Biochemist: The target is a Drosophila melanogaster protein, or possibly one domain of it: MAPKFNNSADVLTLNIVDLRKIVPPAEIECLEQKKRNEEELKAEREDIHVKLNKTLQRLIRVDDQLEVDRISDQEYRYLESLRRRMSLRHQLLAERLVRVGSRLARAKFELSKLETAIYENLLNRGLI

The starting nanobody, numbered sequentially rather than by an antibody scheme, is: EVQLVESGGGLVQAGGSLRLSCVASGIILSKQGIAWYRQPPGNERDWVATIAGRTTFYADSVKGRFTVSRDNAKNTLYLQMNSLEPEDTATYYCWDNNTRIWGQGTLVTVSS

This is the structural model for those sequences.
Amino acid sequence: MAPKFNNSADVLTLNIVDLRKIVPPAEIECLEQKKRNEEELKAEREDIHVKLNKTLQRLIRVDDQLEVDRISDQEYRYLESLRRRMSLRHQLLAERLVRVGSRLARAKFELSKLETAIYENLLNRGLI
Amino acid sequence: EVQLVESGGGLVQAGGSLRLSCVASGIILSKQGIAWYRQPPGNERDWVATIAGRTTFYADSVKGRFTVSRDNAKNTLYLQMNSLEPEDTATYYCWDNNTRIWGQGTLVTVSS
Repeated sequence: MAPKFNNSADVLTLNIVDLRKIVPPAEIECLEQKKRNEEELKAEREDIHVKLNKTLQRLIRVDDQLEVDRISDQEYRYLESLRRRMSLRHQLLAERLVRVGSRLARAKFELSKLETAIYENLLNRGLI
Repeated sequence: EVQLVESGGGLVQAGGSLRLSCVASGIILSKQGIAWYRQPPGNERDWVATIAGRTTFYADSVKGRFTVSRDNAKNTLYLQMNSLEPEDTATYYCWDNNTRIWGQGTLVTVSS
């Protein structure tokens, strides 16, 4: 008796070579494309987090420099300009993060839907 | 060890208010970029608000309704949520940008 799987994600923990023996090539290609799309969105989310971290670290340093008692008018204007630019960058990155999160949720749903369909087909055919 | 502990969630009617708290240990909140995120049922975590130094940032969906603040003496982050709507229903997490540590979350449910 073949091992029971708890959900369609368990199908993906199997060696993909084994799936190639029992799943039509077109469905394997579709599955791989959806996996790539999800991974690309995860990578974009990670890239945004790295940029957010850098932006926030600079804002904290700028804030610290602005608290120095004897900064020149020129230094003050420079630091405030930098603060404004970095604040705008943070806002844009954070809003983009929200949008990537929505796209990732959709990508995860579409992948899970395809995995479930493949799993149920293989189960009904006795191949797993 | 770094820990973030959220509290203050609960059930509230639409139009109501809640104040969430996030108590930090192992980091000094005034030296971090700290944020609130929320995870609606069945979805990914979405950004809500950030505080870094004296500067605050808000997602468009919460601007004018939510206010983030920090009490440095208590090493505590707050989220004041006003004019709550059913779509604000989520588990709310605080998050430290440097360590990337999450709290355990506090559930907010907004009934219509």

Structural biologist: Every structure and outcome here is a model's prediction, not an experimental result.

Biochemist: Consider the binder substitutions threonine 55 to serine, asparagine 98 to histidine and arginine 100 to lysine. Do they raise, lower or preserve binding?

Structural biologist: They are predicted to raise it, and this variant becomes the working design. Ser55 in CDR2 still grazes the target's Arg83 and Ser87, and now Leu59 too. In CDR3, His98 stays marginal, while Lys100 gives up arginine's salt bridge to target Glu46 and its contact with His49. These contacts don't explain the gain.

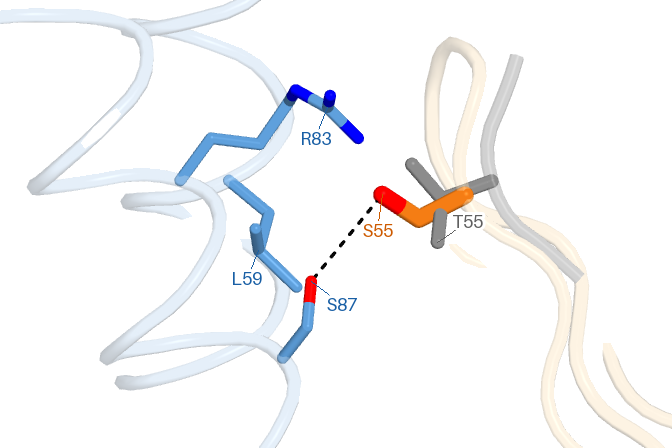
Threonine 55 to serine near target Leu59, Arg83 and Ser87, with the old side chain gray, the new one orange and target residues blue. Each close-up shows one of several predicted models, with close polar atoms joined by dashes; the text counts only contacts that most of the models share.

Biochemist: Is the interaction likely to be reinforced by returning histidine 98 to asparagine?

Structural biologist: No, it is likely left as is, so His98 stays. Histidine brushes target Asn53 and Gln57, and asparagine only Gln57, while binder Ser55 gains a hydrogen bond to Arg83. Position 98 probably contributed little to the earlier gain.

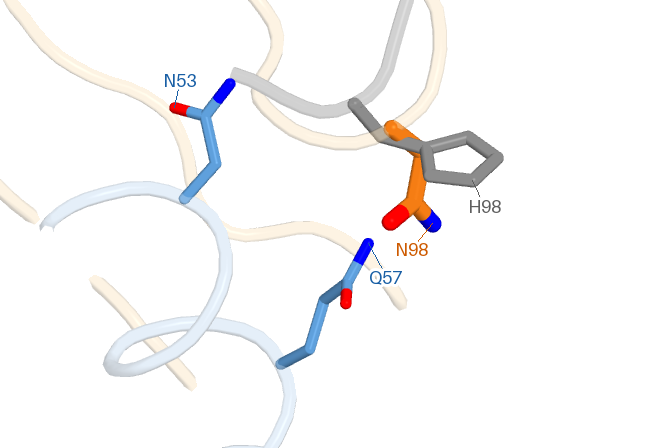
Histidine 98 to asparagine beside target Asn53 and Gln57.

Biochemist: What happens to binding in the glycine 33 to serine variant?

Structural biologist: It is predicted to fall sharply. Gly33 in CDR1 lightly touches target Leu56 and Ile60, and serine only Leu56. Farther away, binder Trp47 loses contact with Val98, and Tyr58 loses its backbone hydrogen bond to Gln91. The binder may sit differently, though the local contacts don't show why.

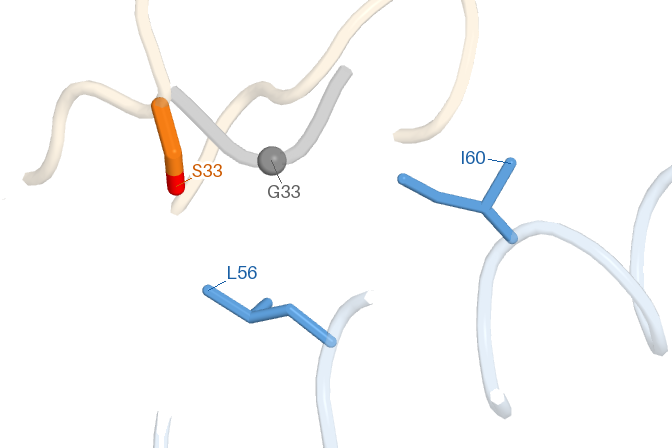
Glycine 33 to serine near target Leu56 and Ile60.

Biochemist: Do glutamine 32 to leucine, glycine 33 to tyrosine and glycine 53 to arginine together do anything to binding?

Structural biologist: Not really, the prediction is neutral, and none is kept. Leu32 loses glutamine's faint contact with target Ile60. Tyr33 rests against Ile60 and hydrogen-bonds to Asp63, so a large residue can fit there. Arg53 in CDR2 goes well beyond glycine's light touch, forming salt bridges with target Asp64 and Glu67. Gains and costs may be cancelling.

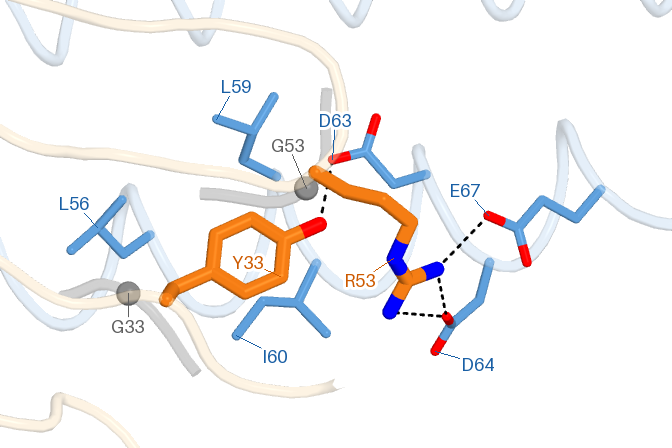
Glycine 53 to arginine and glycine 33 to tyrosine, with target Ile60, Asp63, Asp64 and Glu67.

Biochemist: Rate phenylalanine 57 to asparagine as a modification to binding.

Structural biologist: Neutral, most likely, so Phe57 remains. Its ring, in CDR2, lies against target Leu59, Ser87 and His90. Asparagine loses Leu59 but keeps His90 and hydrogen-bonds to Ser87 and Gln91. Polar bonds apparently make up for the lost ring on this partly polar surface.

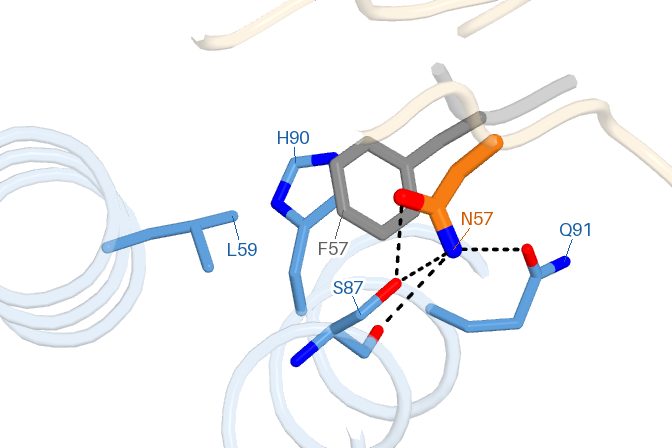
Phenylalanine 57 to asparagine among target Leu59, Ser87, His90 and Gln91.

Biochemist: Consider threonine 50 to tyrosine, alanine 52 to isoleucine and serine 55 to leucine. Is binding raised, lowered or preserved?

Structural biologist: Greatly lowered in the prediction, with no reliable placement of the binder. In the working design, Thr50 sits against target Leu56 and hydrogen-bonds to His90, while Ala52 and Ser55 only skim the surface. Enlarging all three may overcrowd CDR2, but I can't single one out.

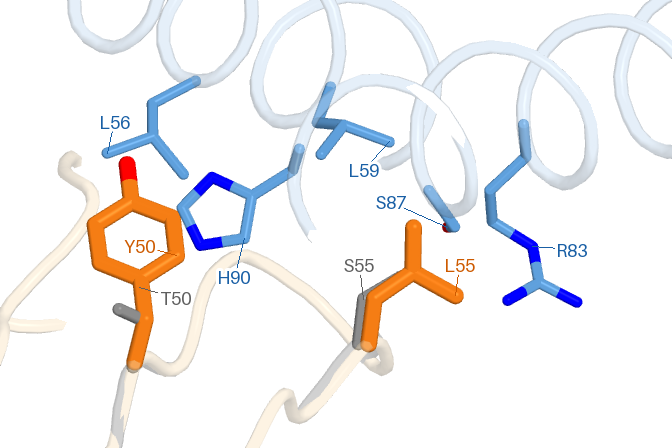
Threonine 50 to tyrosine and serine 55 to leucine, laid onto the earlier design's pose near target Leu56, Arg83 and His90.

Biochemist: Is the interaction likely to be reinforced by phenylalanine 57 to arginine?

Structural biologist: No, it is likely undermined severely. The model can no longer settle on a bound arrangement. The site by target Leu59, Ser87 and His90 accepts phenylalanine or asparagine, both uncharged, so I infer that a long, positive side chain suits it poorly.

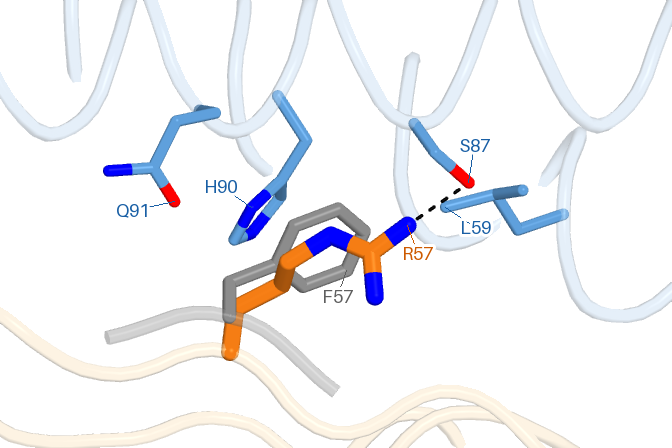
Phenylalanine 57 to arginine with target Leu59, Ser87, His90 and Gln91.

Biochemist: What happens to binding with serine 55 to glutamate?

Structural biologist: It likely goes up, and Glu55 joins the working design. Serine only skirts target Leu59, Arg83 and Ser87. Glutamate is long enough to lie along Arg83 and form a salt bridge with it, which plausibly explains the gain.

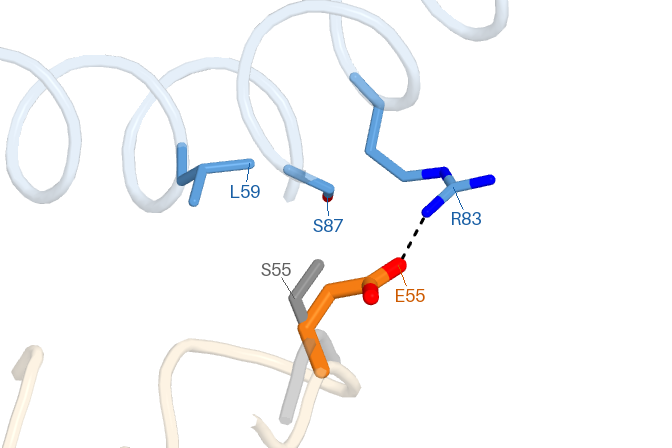
Serine 55 to glutamate near target Leu59, Arg83 and Ser87.

Biochemist: Does tyrosine 58 to asparagine do anything to binding?

Structural biologist: Not really, it's predicted to be neutral, and Tyr58 stays. This CDR2 residue hydrogen-bonds to target Gln91 through its backbone, which asparagine does equally well.

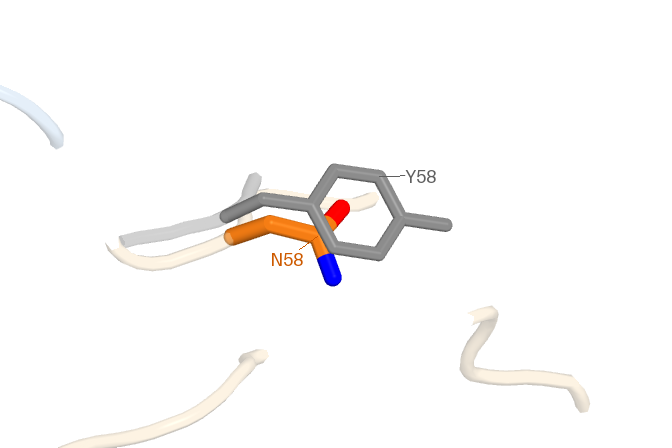
Tyrosine 58 to asparagine, with no target residue close enough to draw.

Biochemist: Rate the combination of glycine 33 to lysine, phenylalanine 57 to asparagine and tyrosine 58 to lysine.

Structural biologist: Very harmful, most likely, and no dependable complex emerges. Asn57 was tolerated alone, and position 58 has been using only its backbone. That casts suspicion on Lys33, a charge where glycine lay by the target's nonpolar Ile60, but this variant doesn't isolate it.

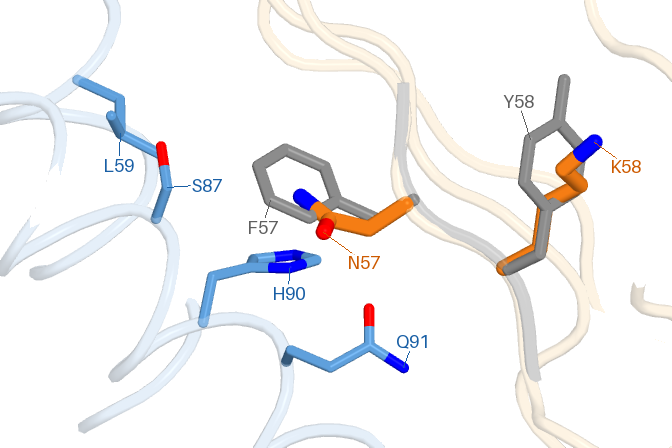
Phenylalanine 57 to asparagine and tyrosine 58 to lysine, laid onto the earlier design's pose near target Ser87, His90 and Gln91.

Biochemist: Consider alanine 59 to glutamate. Which way does binding move?

Structural biologist: Down, according to the model. Ala59, at the end of CDR2, just reaches target Glu95. Glutamate grazes Val98 instead, and binder Trp95 loses its contact with target Asn53. Repulsion is a plausible cause, since the binder's neighboring Asp60 already starts out close to the acidic Glu95.

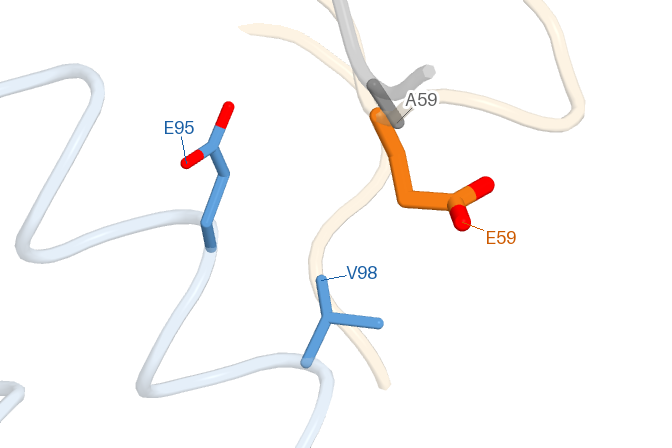
Alanine 59 to glutamate near target Glu95 and Val98.

Biochemist: Are glycine 33 to glutamate, glutamate 55 to tyrosine and tryptophan 95 to glutamate likely to reinforce the interaction?

Structural biologist: No, they likely undermine it badly, leaving the binder's position uncertain. The variant removes the salt bridge to target Arg83, takes away the CDR3 tryptophan that covers His49 and Asn53, and adds a charge near Ile60. Any of these could contribute.

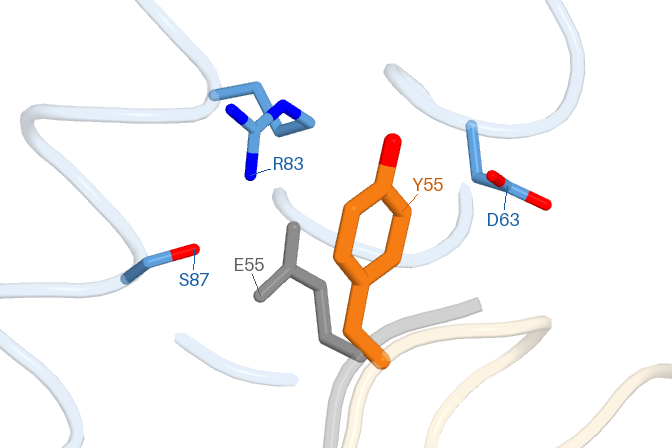
Glutamate 55 to tyrosine, laid onto the earlier design's pose near target Asp63, Arg83 and Ser87.

Biochemist: What happens to binding with glutamate 55 to phenylalanine alone?

Structural biologist: It likely drops steeply. The ring contacts target Leu59, Asp63 and Arg83, but the salt bridge to Arg83 is gone. Serine lacked that bridge too, so there may be an added cost in placing a bulky, nonpolar group among charged residues.

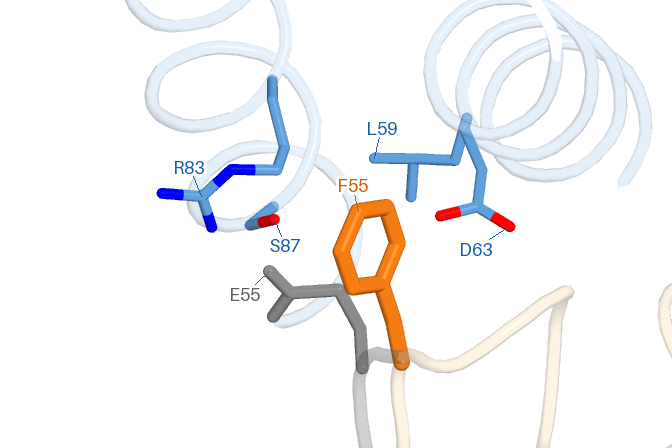
Glutamate 55 to phenylalanine among target Leu59, Asp63, Arg83 and Ser87.

Biochemist: Does tyrosine 58 to histidine do anything to binding?

Structural biologist: Nothing appreciable is predicted, and it isn't adopted. The smaller ring leaves the backbone hydrogen bond to target Gln91 intact and adds no contact.

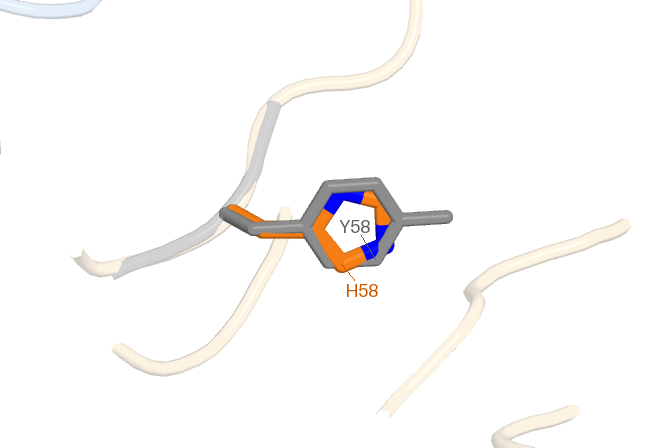
Tyrosine 58 to histidine, with no target residue within drawing range.

Biochemist: Rate tyrosine 58 to aspartate.

Structural biologist: Neutral, most likely, so tyrosine stays. The backbone bond to target Gln91 survives again. An acid is tolerated here though costly at binder position 59, probably because this side chain doesn't face the target.

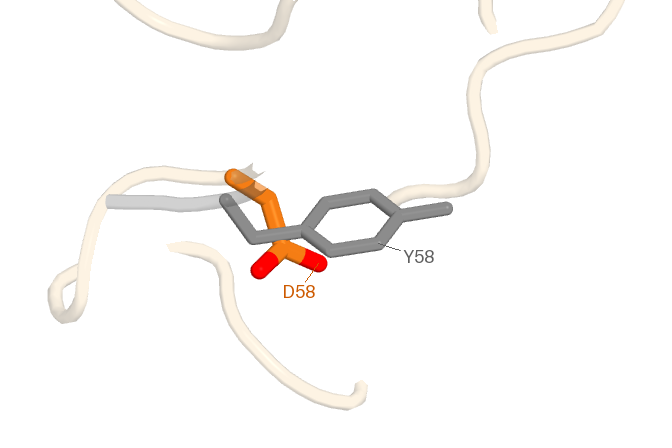
Tyrosine 58 to aspartate, with no target residue near enough to show.

Biochemist: Consider alanine 52 to leucine. Does it raise, lower or preserve binding?

Structural biologist: It is expected to lower it. Alanine lightly meets target Leu56 and Ile60, whereas leucine presses against Leu59 and Ile60. That looks like a good hydrophobic match, and the binder's framework even gains contacts, but its Phe57 loses Leu59. The larger side chain may be displacing a useful neighbor.

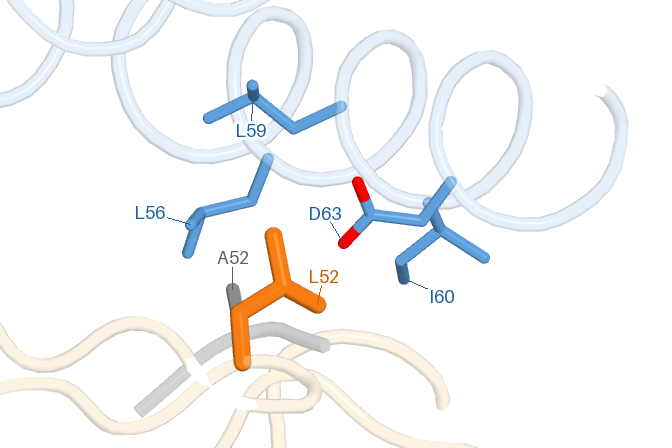
Alanine 52 to leucine with target Leu56, Leu59, Ile60 and Asp63.

Biochemist: Is the interaction likely to be reinforced by arginine 54 to lysine, phenylalanine 57 to tyrosine and asparagine 97 to arginine?

Structural biologist: No, it is likely much weakened, with no trustworthy bound structure. In the working design, Arg54 forms a salt bridge with target Glu67, Phe57 lies against His90, and Asn97 fits against Asn53 and Leu56, hydrogen-bonding to the Asn53 backbone. Arg97 is the most drastic change chemically, but the cause remains unresolved.

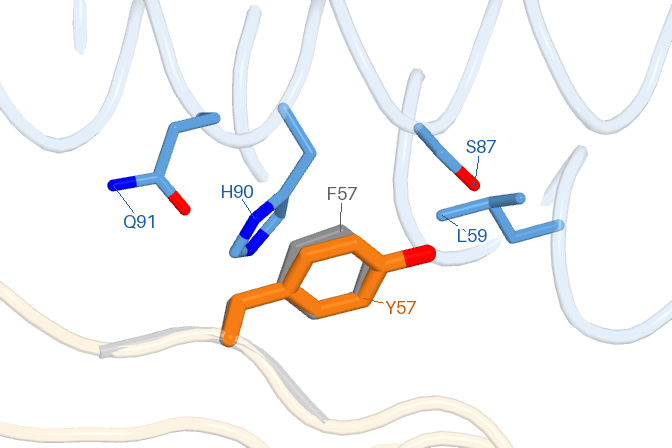
Phenylalanine 57 to tyrosine, laid onto the earlier design's pose near target Leu59, Ser87, His90 and Gln91.

Biochemist: What happens to binding with glycine 53 to arginine by itself?

Structural biologist: It likely goes up, and Arg53 enters the working design. Where glycine hardly reached target Ile60 and Asp63, arginine lies against both and forms salt bridges with Asp64 and Glu67. Binder Arg54 also gains contact with Asp63, and Glu55 with Leu59. In the earlier neutral combination, Leu32 or Tyr33 may have masked the benefit, though that variant also lacked Glu55.

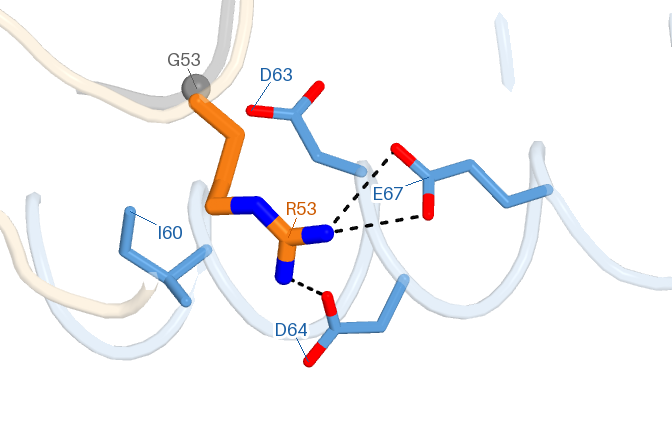
Glycine 53 to arginine with target Ile60, Asp63, Asp64 and Glu67.

Biochemist: Does arginine 53 to valine do anything to binding?

Structural biologist: Not really, the predicted effect is neutral, so Arg53 stays. Valine keeps the contact with target Asp63 but loses Ile60 and both salt bridges, while binder Arg54 is no longer close to the like-charged Arg83. That relief may offset the losses, or the benefit over glycine may come mostly from covering Asp63 or stiffening the loop.

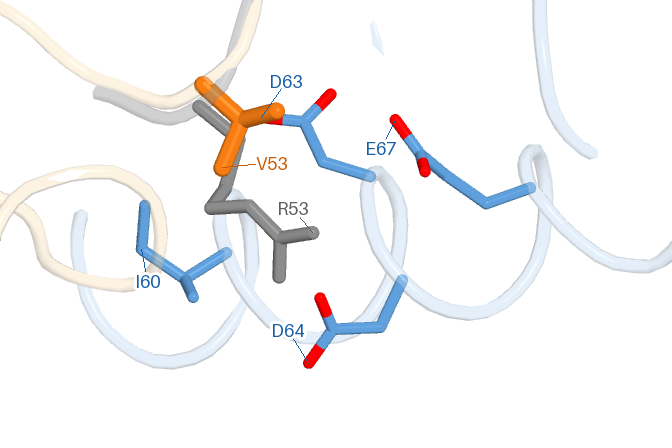
Arginine 53 to valine with target Ile60, Asp63, Asp64 and Glu67.

Biochemist: Which design is best overall?

Structural biologist: The one carrying glycine 53 to arginine, threonine 55 to glutamate, asparagine 98 to histidine and arginine 100 to lysine. It is predicted to bind far better than the starting nanobody, with a confidently modelled interface.

Its sequence is: EVQLVESGGGLVQAGGSLRLSCVASGIILSKQGIAWYRQPPGNERDWVATIARRETFYADSVKGRFTVSRDNAKNTLYLQMNSLEPEDTATYYCWDNHTKIWGQGTLVTVSS

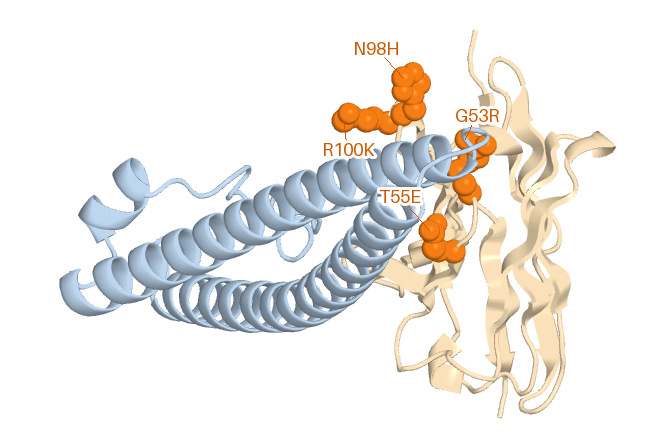
The whole final complex, with the target pale blue, the binder pale orange and side chains that differ from the start as orange spheres.

Biochemist: What does this target want from a binder?

Structural biologist: The predictions favor a snug fit along its helices, with CDR2 supplying the clearest gains. Binder position 55 does best with glutamate facing target Arg83. Position 53 benefits from a side chain against Asp63, with arginine and valine about equal. Position 57 takes phenylalanine or asparagine against His90, while 58 contributes its backbone and tolerates varied side chains.

The modelled interface also rests on binder residues never varied alone. Thr50 hydrogen-bonds to target His90, Arg54 pairs with Glu80 in the final complex, and Trp95 and Asn97 together cover His49, Asn53 and Leu56. In the framework, aromatic Tyr37 and Trp47 meet target Leu97 and Val98 respectively, and Glu44 pairs with target Arg45 and Lys108.

As for what to avoid in the binder, the predictions argue against serine at 33, leucine at 52, phenylalanine at 55, arginine at 57 and glutamate at 59. They favor keeping Gly33 and Ala52 and matching nearby charges over adding bulk simply to make more contact.